User: My target is a bacterial DUF1902 domain-containing protein, possibly just one domain of it, and my binder is a nanobody.

Target: MKPLEFYVTAVWDAEAGVWVSESDIIGLHVEAASLDEFEAAAAELGPQLILENHITKRDLSQRSLSELIPWIKFHTPQRGGATAA

Starting nanobody: QVQLVESGGGLVQPGGSLRLSCAASGSSIRFDIMGWYRQAPGEQRESVASMLTNGLTNYADSVKGRFTISRDNAKNTVALQMNSLKPEDTAVYYCHAAKFRPNGLDEYWGQGTQVTVSS

Structure prediction before any mutation:
């Protein structure tokens, strides 16, 4: 069975001076002053929100425990973009 | 250090009932899944019942309608009410708990409690 894959992208909001989240995890809304704080918050909240909003009864009945492990890819802007100033 | 402690196993006649209980100690971790597995001699360990923190449950087809899982998330306890027991339910029953992490999970197992259904 295909792994549950999600992404969390840190996007710089220059007007607010914070990193903000863009994600396919329903309900994930993170704002943080640093990438370290951003990633810590997203790592804490992400699995919890995946269980709340993305795990169905079918997933629970058909997937082994290892197949319920959420794969969360963290994307930060790389050099060449509007990365943290 | 997390420890899962089962209780409530024993010998019962077919058609009887038992209630298994499991308490987690040594941590304030709020587990994402708690549940019960069983293993009969010569067989693979199988999931019997599980419950997420949000109340979503799953049961093995062989126990639906006869077994009921319940949790107390504040106390980190899980119980299994087993009714209408059959000889086929004879097994060692294991308490199980897990916490999801990004790209992984932490699992915890009890030592098991024997349930024997025999006339």

How does it sit?

Expert: All structures and binding effects here are computed predictions, with nothing measured at the bench. Numbering runs sequentially along each chain, without an antibody scheme.

The nanobody covers a largely hydrophobic patch. In CDR3, F100 lies among target L51, L65, L68 and P70, P102 meets target A43 and P47, and N103 hydrogen-bonds to the backbone of target P70 and I72. CDR2 rests against target L51, K57, L60 and S61, while D32 in CDR1 touches target L51. Each candidate is compared with the parent, the best design so far.

User: What does the swap G104R in CDR3 do?

Expert: Predicted affinity holds steady, and the parent stays. Like glycine, arginine only grazes target I69, so its charge apparently finds no partner. Binder E107 loses touch with target L65 at no evident cost.

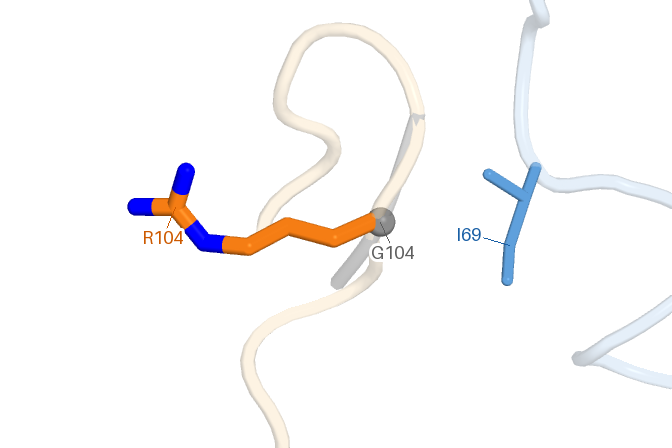
G104R beside target I69, with the old side chain gray, the new one orange and target residues blue. Here and below, any dashes link polar atoms that lie close in one sampled model; the text follows the consensus of the predictions, so the two can differ.

User: And L56E/F100D, in CDR2 and CDR3?

Expert: Predicted affinity falls sharply, and the candidate is dropped. L56 lay against target K57 and L60, and F100 sat among target leucines; now the nanobody cannot be placed reliably. Burying a carboxylate in that greasy patch is probably costly, though either swap could contribute.

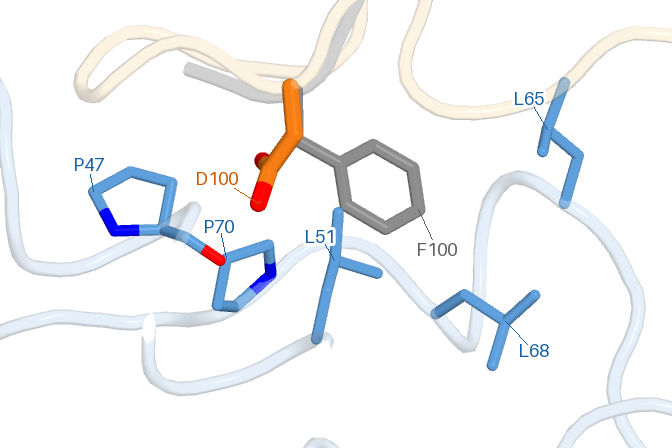
F100D, overlaid on the parent's pose, with target L51, L65, L68 and P70.

User: What about D32N/L52V, in CDR1 and CDR2?

Expert: Predicted affinity rises, making this the new parent. Both positions still touch target L51, and V52 still reaches target L60. Nearby, binder T53 gains a hydrogen bond to target E52, and N54 gains one to that residue's backbone. Removing a negative charge and trimming the leucine may let CDR2 settle closer, but their shares cannot be separated.

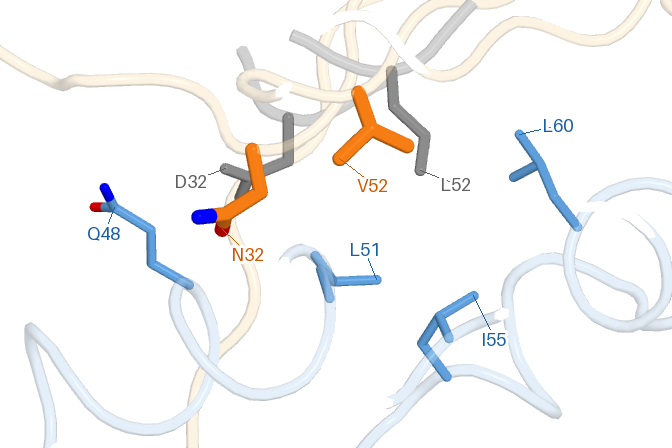
D32N/L52V with target Q48, L51, I55 and L60.

User: How does F100L/P102V fare in CDR3?

Expert: It is set aside, because predicted affinity falls. The parent's F100 spans target L51, L65, L68, I69 and P70, whereas leucine reaches only L51 and L68. Valine keeps proline's contacts with target A43, P47 and I72. A new salt bridge from binder R101 to target E44 evidently does not compensate.

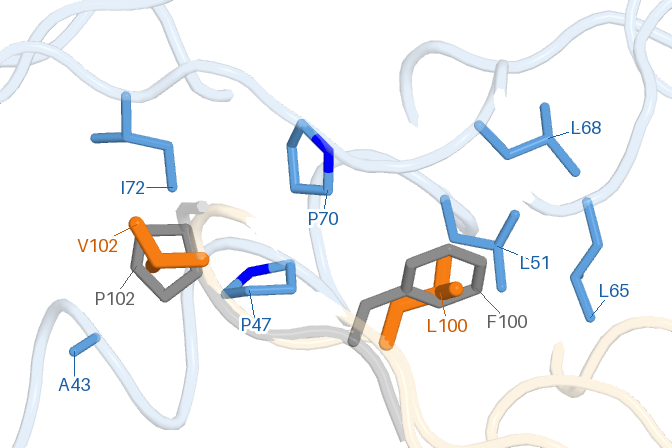
F100L/P102V with target A43, P47, L51, L68 and I72.

User: Suppose N32F in CDR1 joins P102I/E107L in CDR3.

Expert: Predicted affinity falls steeply, so the parent stands. F32 leaves target L51, I102 trades target P47 for F74, and L107 only brushes target L65, which glutamate rested against. Binder T53 also loses its hydrogen bond to target E52, and K99 its salt bridge to target E44. Added hydrophobicity seems little use without fit.

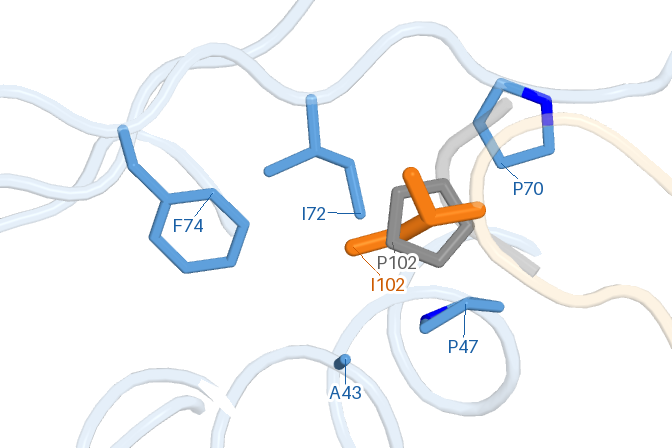
P102I with target A43, P47, I72 and F74.

User: What about tyrosines in CDR1 and CDR3, N32Y/N103Y?

Expert: Predicted affinity falls, and the pair is not kept. Y32 gives up asparagine's contact with target L51. N103 only skims the target in this parent, whereas Y103 lies against target W71 and hydrogen-bonds to the backbone of target P70 and I72. The swaps may be pulling in opposite directions.

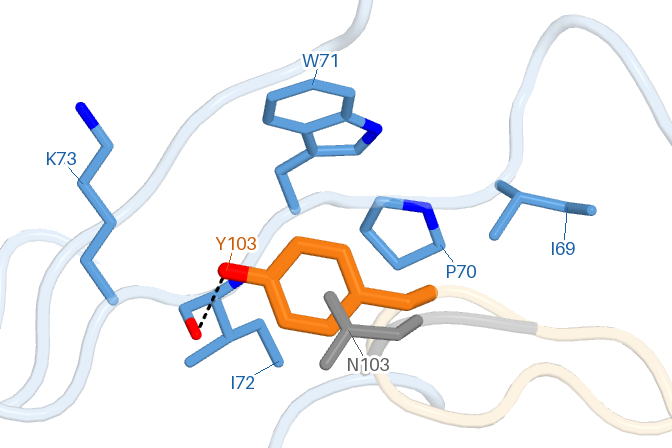
N103Y with target P70, W71 and I72.

User: And L105Y alone, in CDR3?

Expert: The fall in predicted affinity is large, so leucine stays. Tyrosine touches the same target residues, L65 and I69, while binder T53 loses its bond to target E52 and N54 gains one to the backbone of target L51. These contacts hardly explain the drop; the ring may be too bulky here.

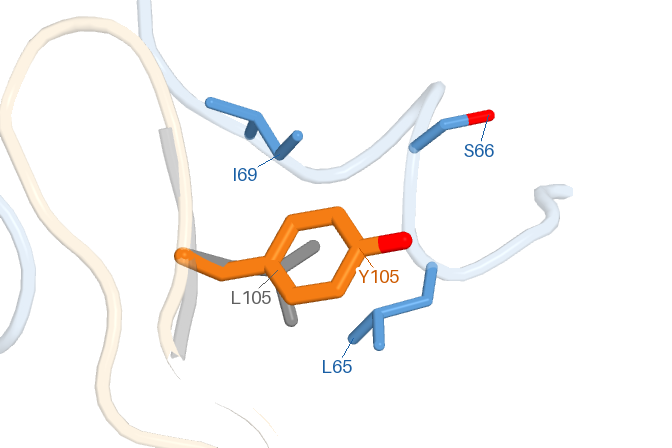
L105Y with target L65, S66 and I69.

User: What happens with S50Y/F100P, in CDR2 and CDR3?

Expert: Predicted affinity falls, leaving the parent in place. Y50 settles against target L60 and L65, where serine only grazed L60. But P100 touches just target P47 and L51, abandoning L65, L68, I69 and P70. Proline may leave that patch underfilled or bend the loop.

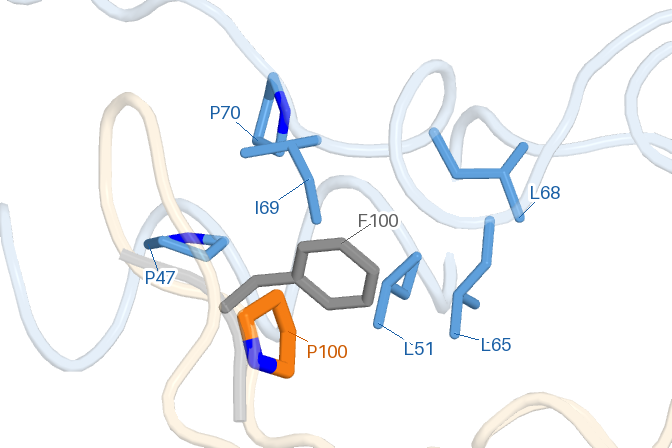
F100P with target P47, L51, L65, L68 and P70.

User: How about F100L/P102A in CDR3?

Expert: Predicted affinity is about level, so the parent remains. L100 keeps only target L51, and A102 retains target A43 and I72 but loses P47. The contacts don't explain why this costs so little. Since F100L/P102V did worse, position 102 seems to accept alanine more readily than branched valine.

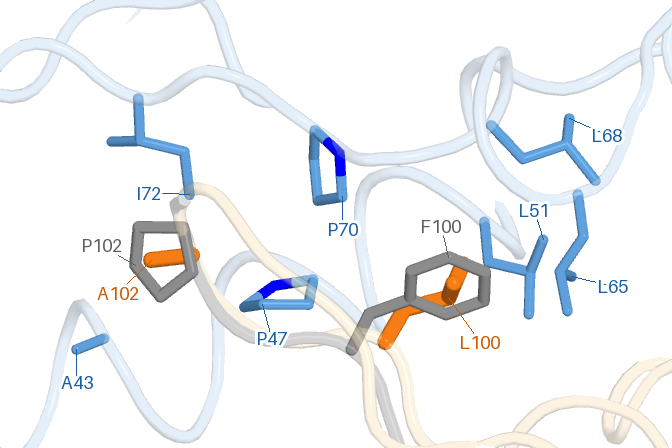
F100L/P102A with target A43, P47, L51 and I72.

User: And N103Y by itself?

Expert: Predicted affinity rises sharply, and this becomes the parent. In place of asparagine's glancing contacts, Y103 nestles against target W71 and I72 and hydrogen-bonds to the backbone of target P70 and I72. The ring probably steadies CDR3 along the target strand. This also points to N32Y as the liability in the earlier pair.

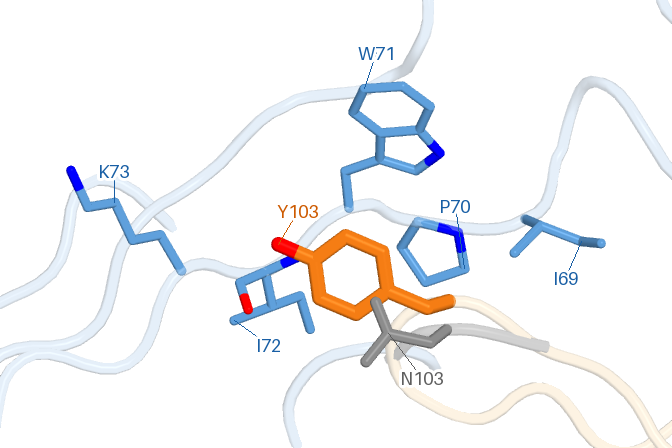
N103Y with target I69, P70, W71, I72 and K73.

User: What does L56Y/P102A do, in CDR2 and CDR3?

Expert: Predicted affinity falls a long way, and the parent is kept. L56 lay against target K57 and L60, and P102 against target A43, P47 and I72, but this candidate has no dependable docking position. Alanine was tolerated earlier, which casts suspicion on the bulky Y56, though that was in a different background.

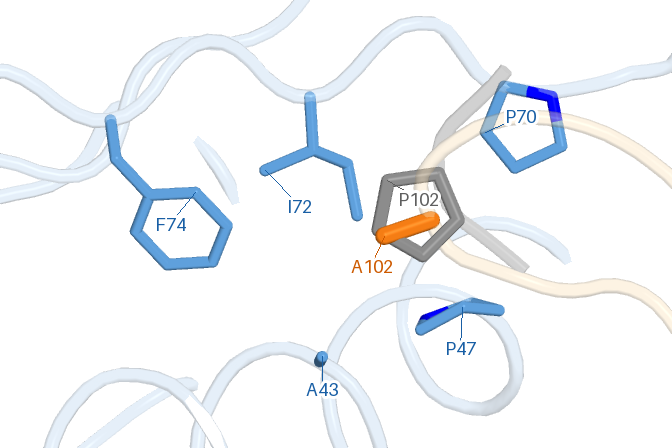
P102A with target A43, P47 and I72.

User: Consider R30N/I33Y in CDR1 with P102V in CDR3.

Expert: A large fall in predicted affinity rules it out. N30 loses arginine's faint contact with target Q48 and E52, Y33 presses against target L65, which isoleucine only brushed, and V102 keeps proline's partners. Binder Y103 loses its bond to target P70 and its packing against I72, suggesting the swaps disturb that anchor.

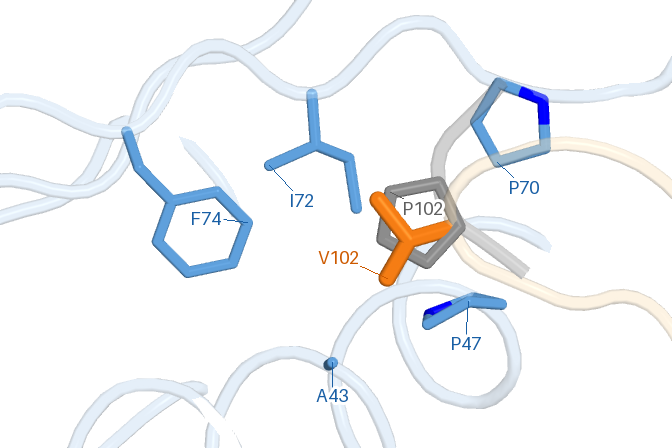
P102V with target A43, P47, P70 and I72.

User: What if N32D/Y103N restores those starting residues?

Expert: Predicted affinity falls heavily, so the parent keeps N32 and Y103. D32 still touches target L51, but N103 merely skims target I69 through I72, without the backbone bonds. Losing tyrosine probably accounts for much of this, given its effect alone.

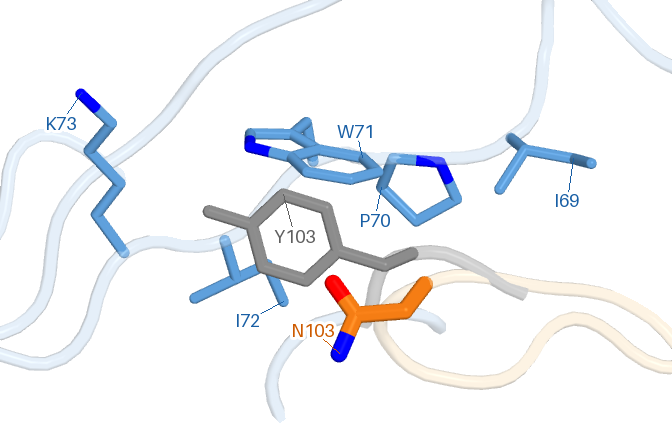
Y103N with target I69, P70, W71 and I72.

User: Does N58Y in CDR2 change anything?

Expert: Predicted affinity falls, and asparagine stays. Tyrosine meets the same target residues, L60 and S61, while neighboring binder T57 loses its backbone hydrogen bond to target K57. The larger ring may nudge CDR2 out of place.

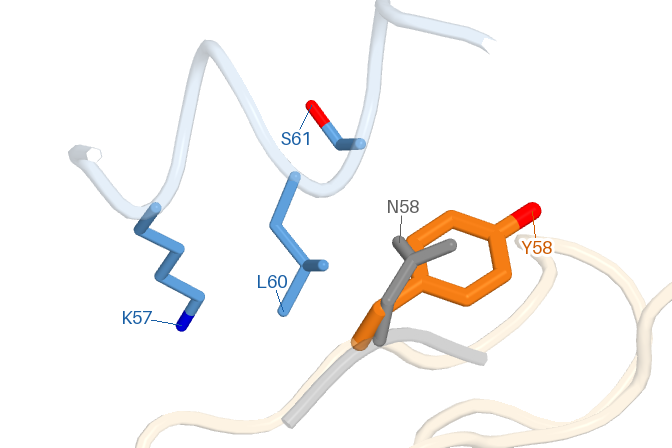
N58Y with target K57, L60 and S61.

User: And G55K in CDR2 with F100Y/G104T in CDR3?

Expert: Predicted affinity rises, giving a new parent. Y100 keeps most of phenylalanine's partners, adds target P47 and hydrogen-bonds to the backbone of target L65. Like the glycines they replace, K55 makes no lasting contact and T104 just grazes target I69. Binder N32 gains a hydrogen bond to target Q48, while T53 and N54 lose theirs to target E52. Tyrosine is a plausible contributor, but is not isolated.

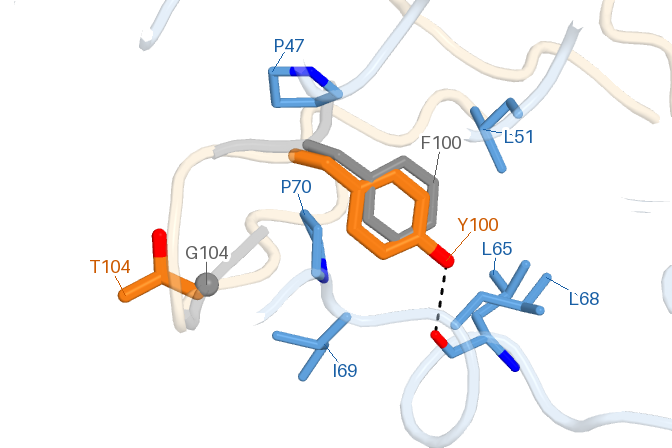
F100Y/G104T with target P47, L51, L65, L68, I69 and P70.

User: What comes of Y100L/P102A in CDR3?

Expert: Predicted affinity falls sharply, and the swaps are discarded. L100 loses target P47 and the bond to L65, A102 loses target I72, and binder K99 and R101 both lose salt bridges to target E44. The same residues were tolerated earlier, so their cost appears to depend on the surrounding design.

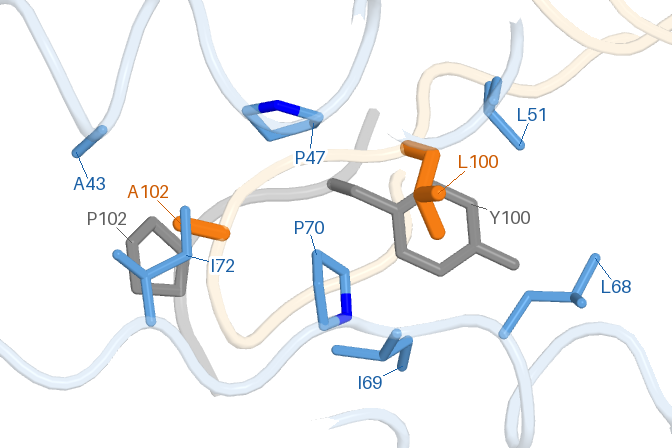
Y100L/P102A with target A43, P47, L51, L68 and I72.

User: How does T57Y in CDR2 do with A98M/T104L in CDR3?

Expert: Predicted affinity falls far below that of the parent, which stays. Y57 gains a hydrogen bond to target K57, M98 reaches further onto target L65, and L104 still only grazes target I69. However, binder Y100 loses target L51 and R101 loses its bridge to target E44. The added bulk may displace CDR3.

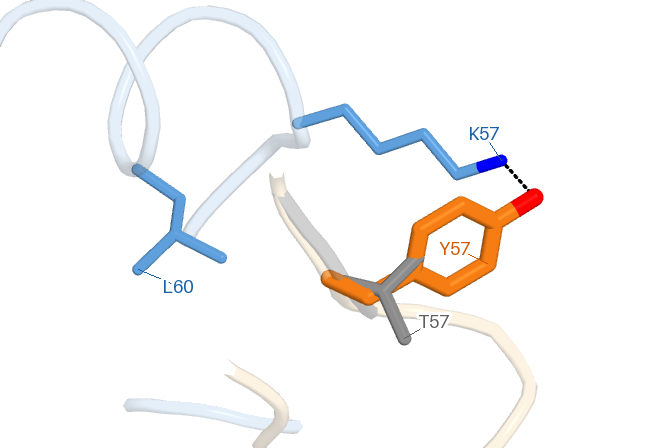
T57Y with target K57 and L60.

User: And Y100L/Y103N in CDR3?

Expert: The result is a steep fall in predicted affinity, so both tyrosines remain. L100 loses target P47, I69 and the bond to L65. N103 keeps the backbone bonds but no longer rests against target I72, and binder R101 lets go of target E44. Those backbone bonds alone seem unable to replace the rings.

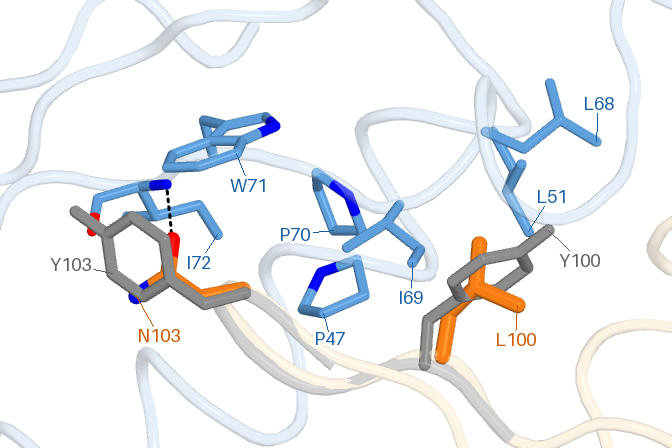
Y100L/Y103N with target P47, L51, L68, P70, W71 and I72.

User: Which design is best overall?

Expert: The one carrying D32N/L52V/G55K/F100Y/N103Y/G104T. Its predicted affinity is far above the start's, and its interface is modelled with confidence.

Final nanobody: QVQLVESGGGLVQPGGSLRLSCAASGSSIRFNIMGWYRQAPGEQRESVASMVTNKLTNYADSVKGRFTISRDNAKNTVALQMNSLKPEDTAVYYCHAAKYRPYTLDEYWGQGTQVTVSS

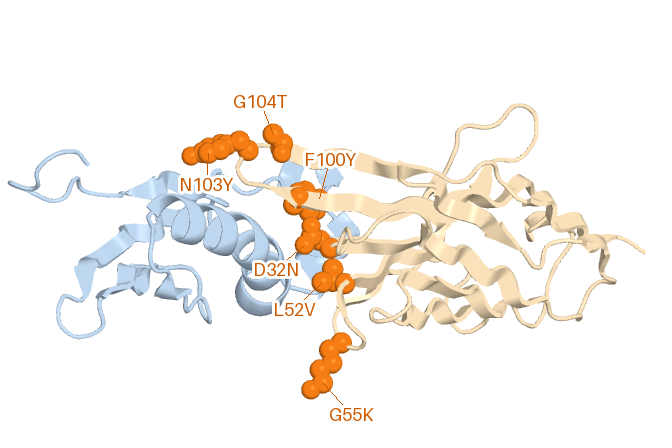
The final complex, with the target pale blue, the nanobody pale orange and changed side chains as orange spheres.

User: So what does this target want?

Expert: The predictions favor an interface led by CDR3. The clearest gain is binder Y103, lying along target W71 and I72. Position 100 does best in designs with tyrosine, covering the patch around target L51 and L68 and bonding to the backbone of L65. P102 and L105 supply compact hydrophobic contacts, while K99 and R101 pair with target E44. In the other loops, the predictions favor N32 near target Q48, V52 against target L51, and L56 and N58 beside target L60.

They disfavor tyrosine at binder 58 and 105 and aromatic rings at 32. With less certainty, since these came in combinations, they also argue against acidic residues at 56 and 100, tyrosine at 56, and branched side chains at 102.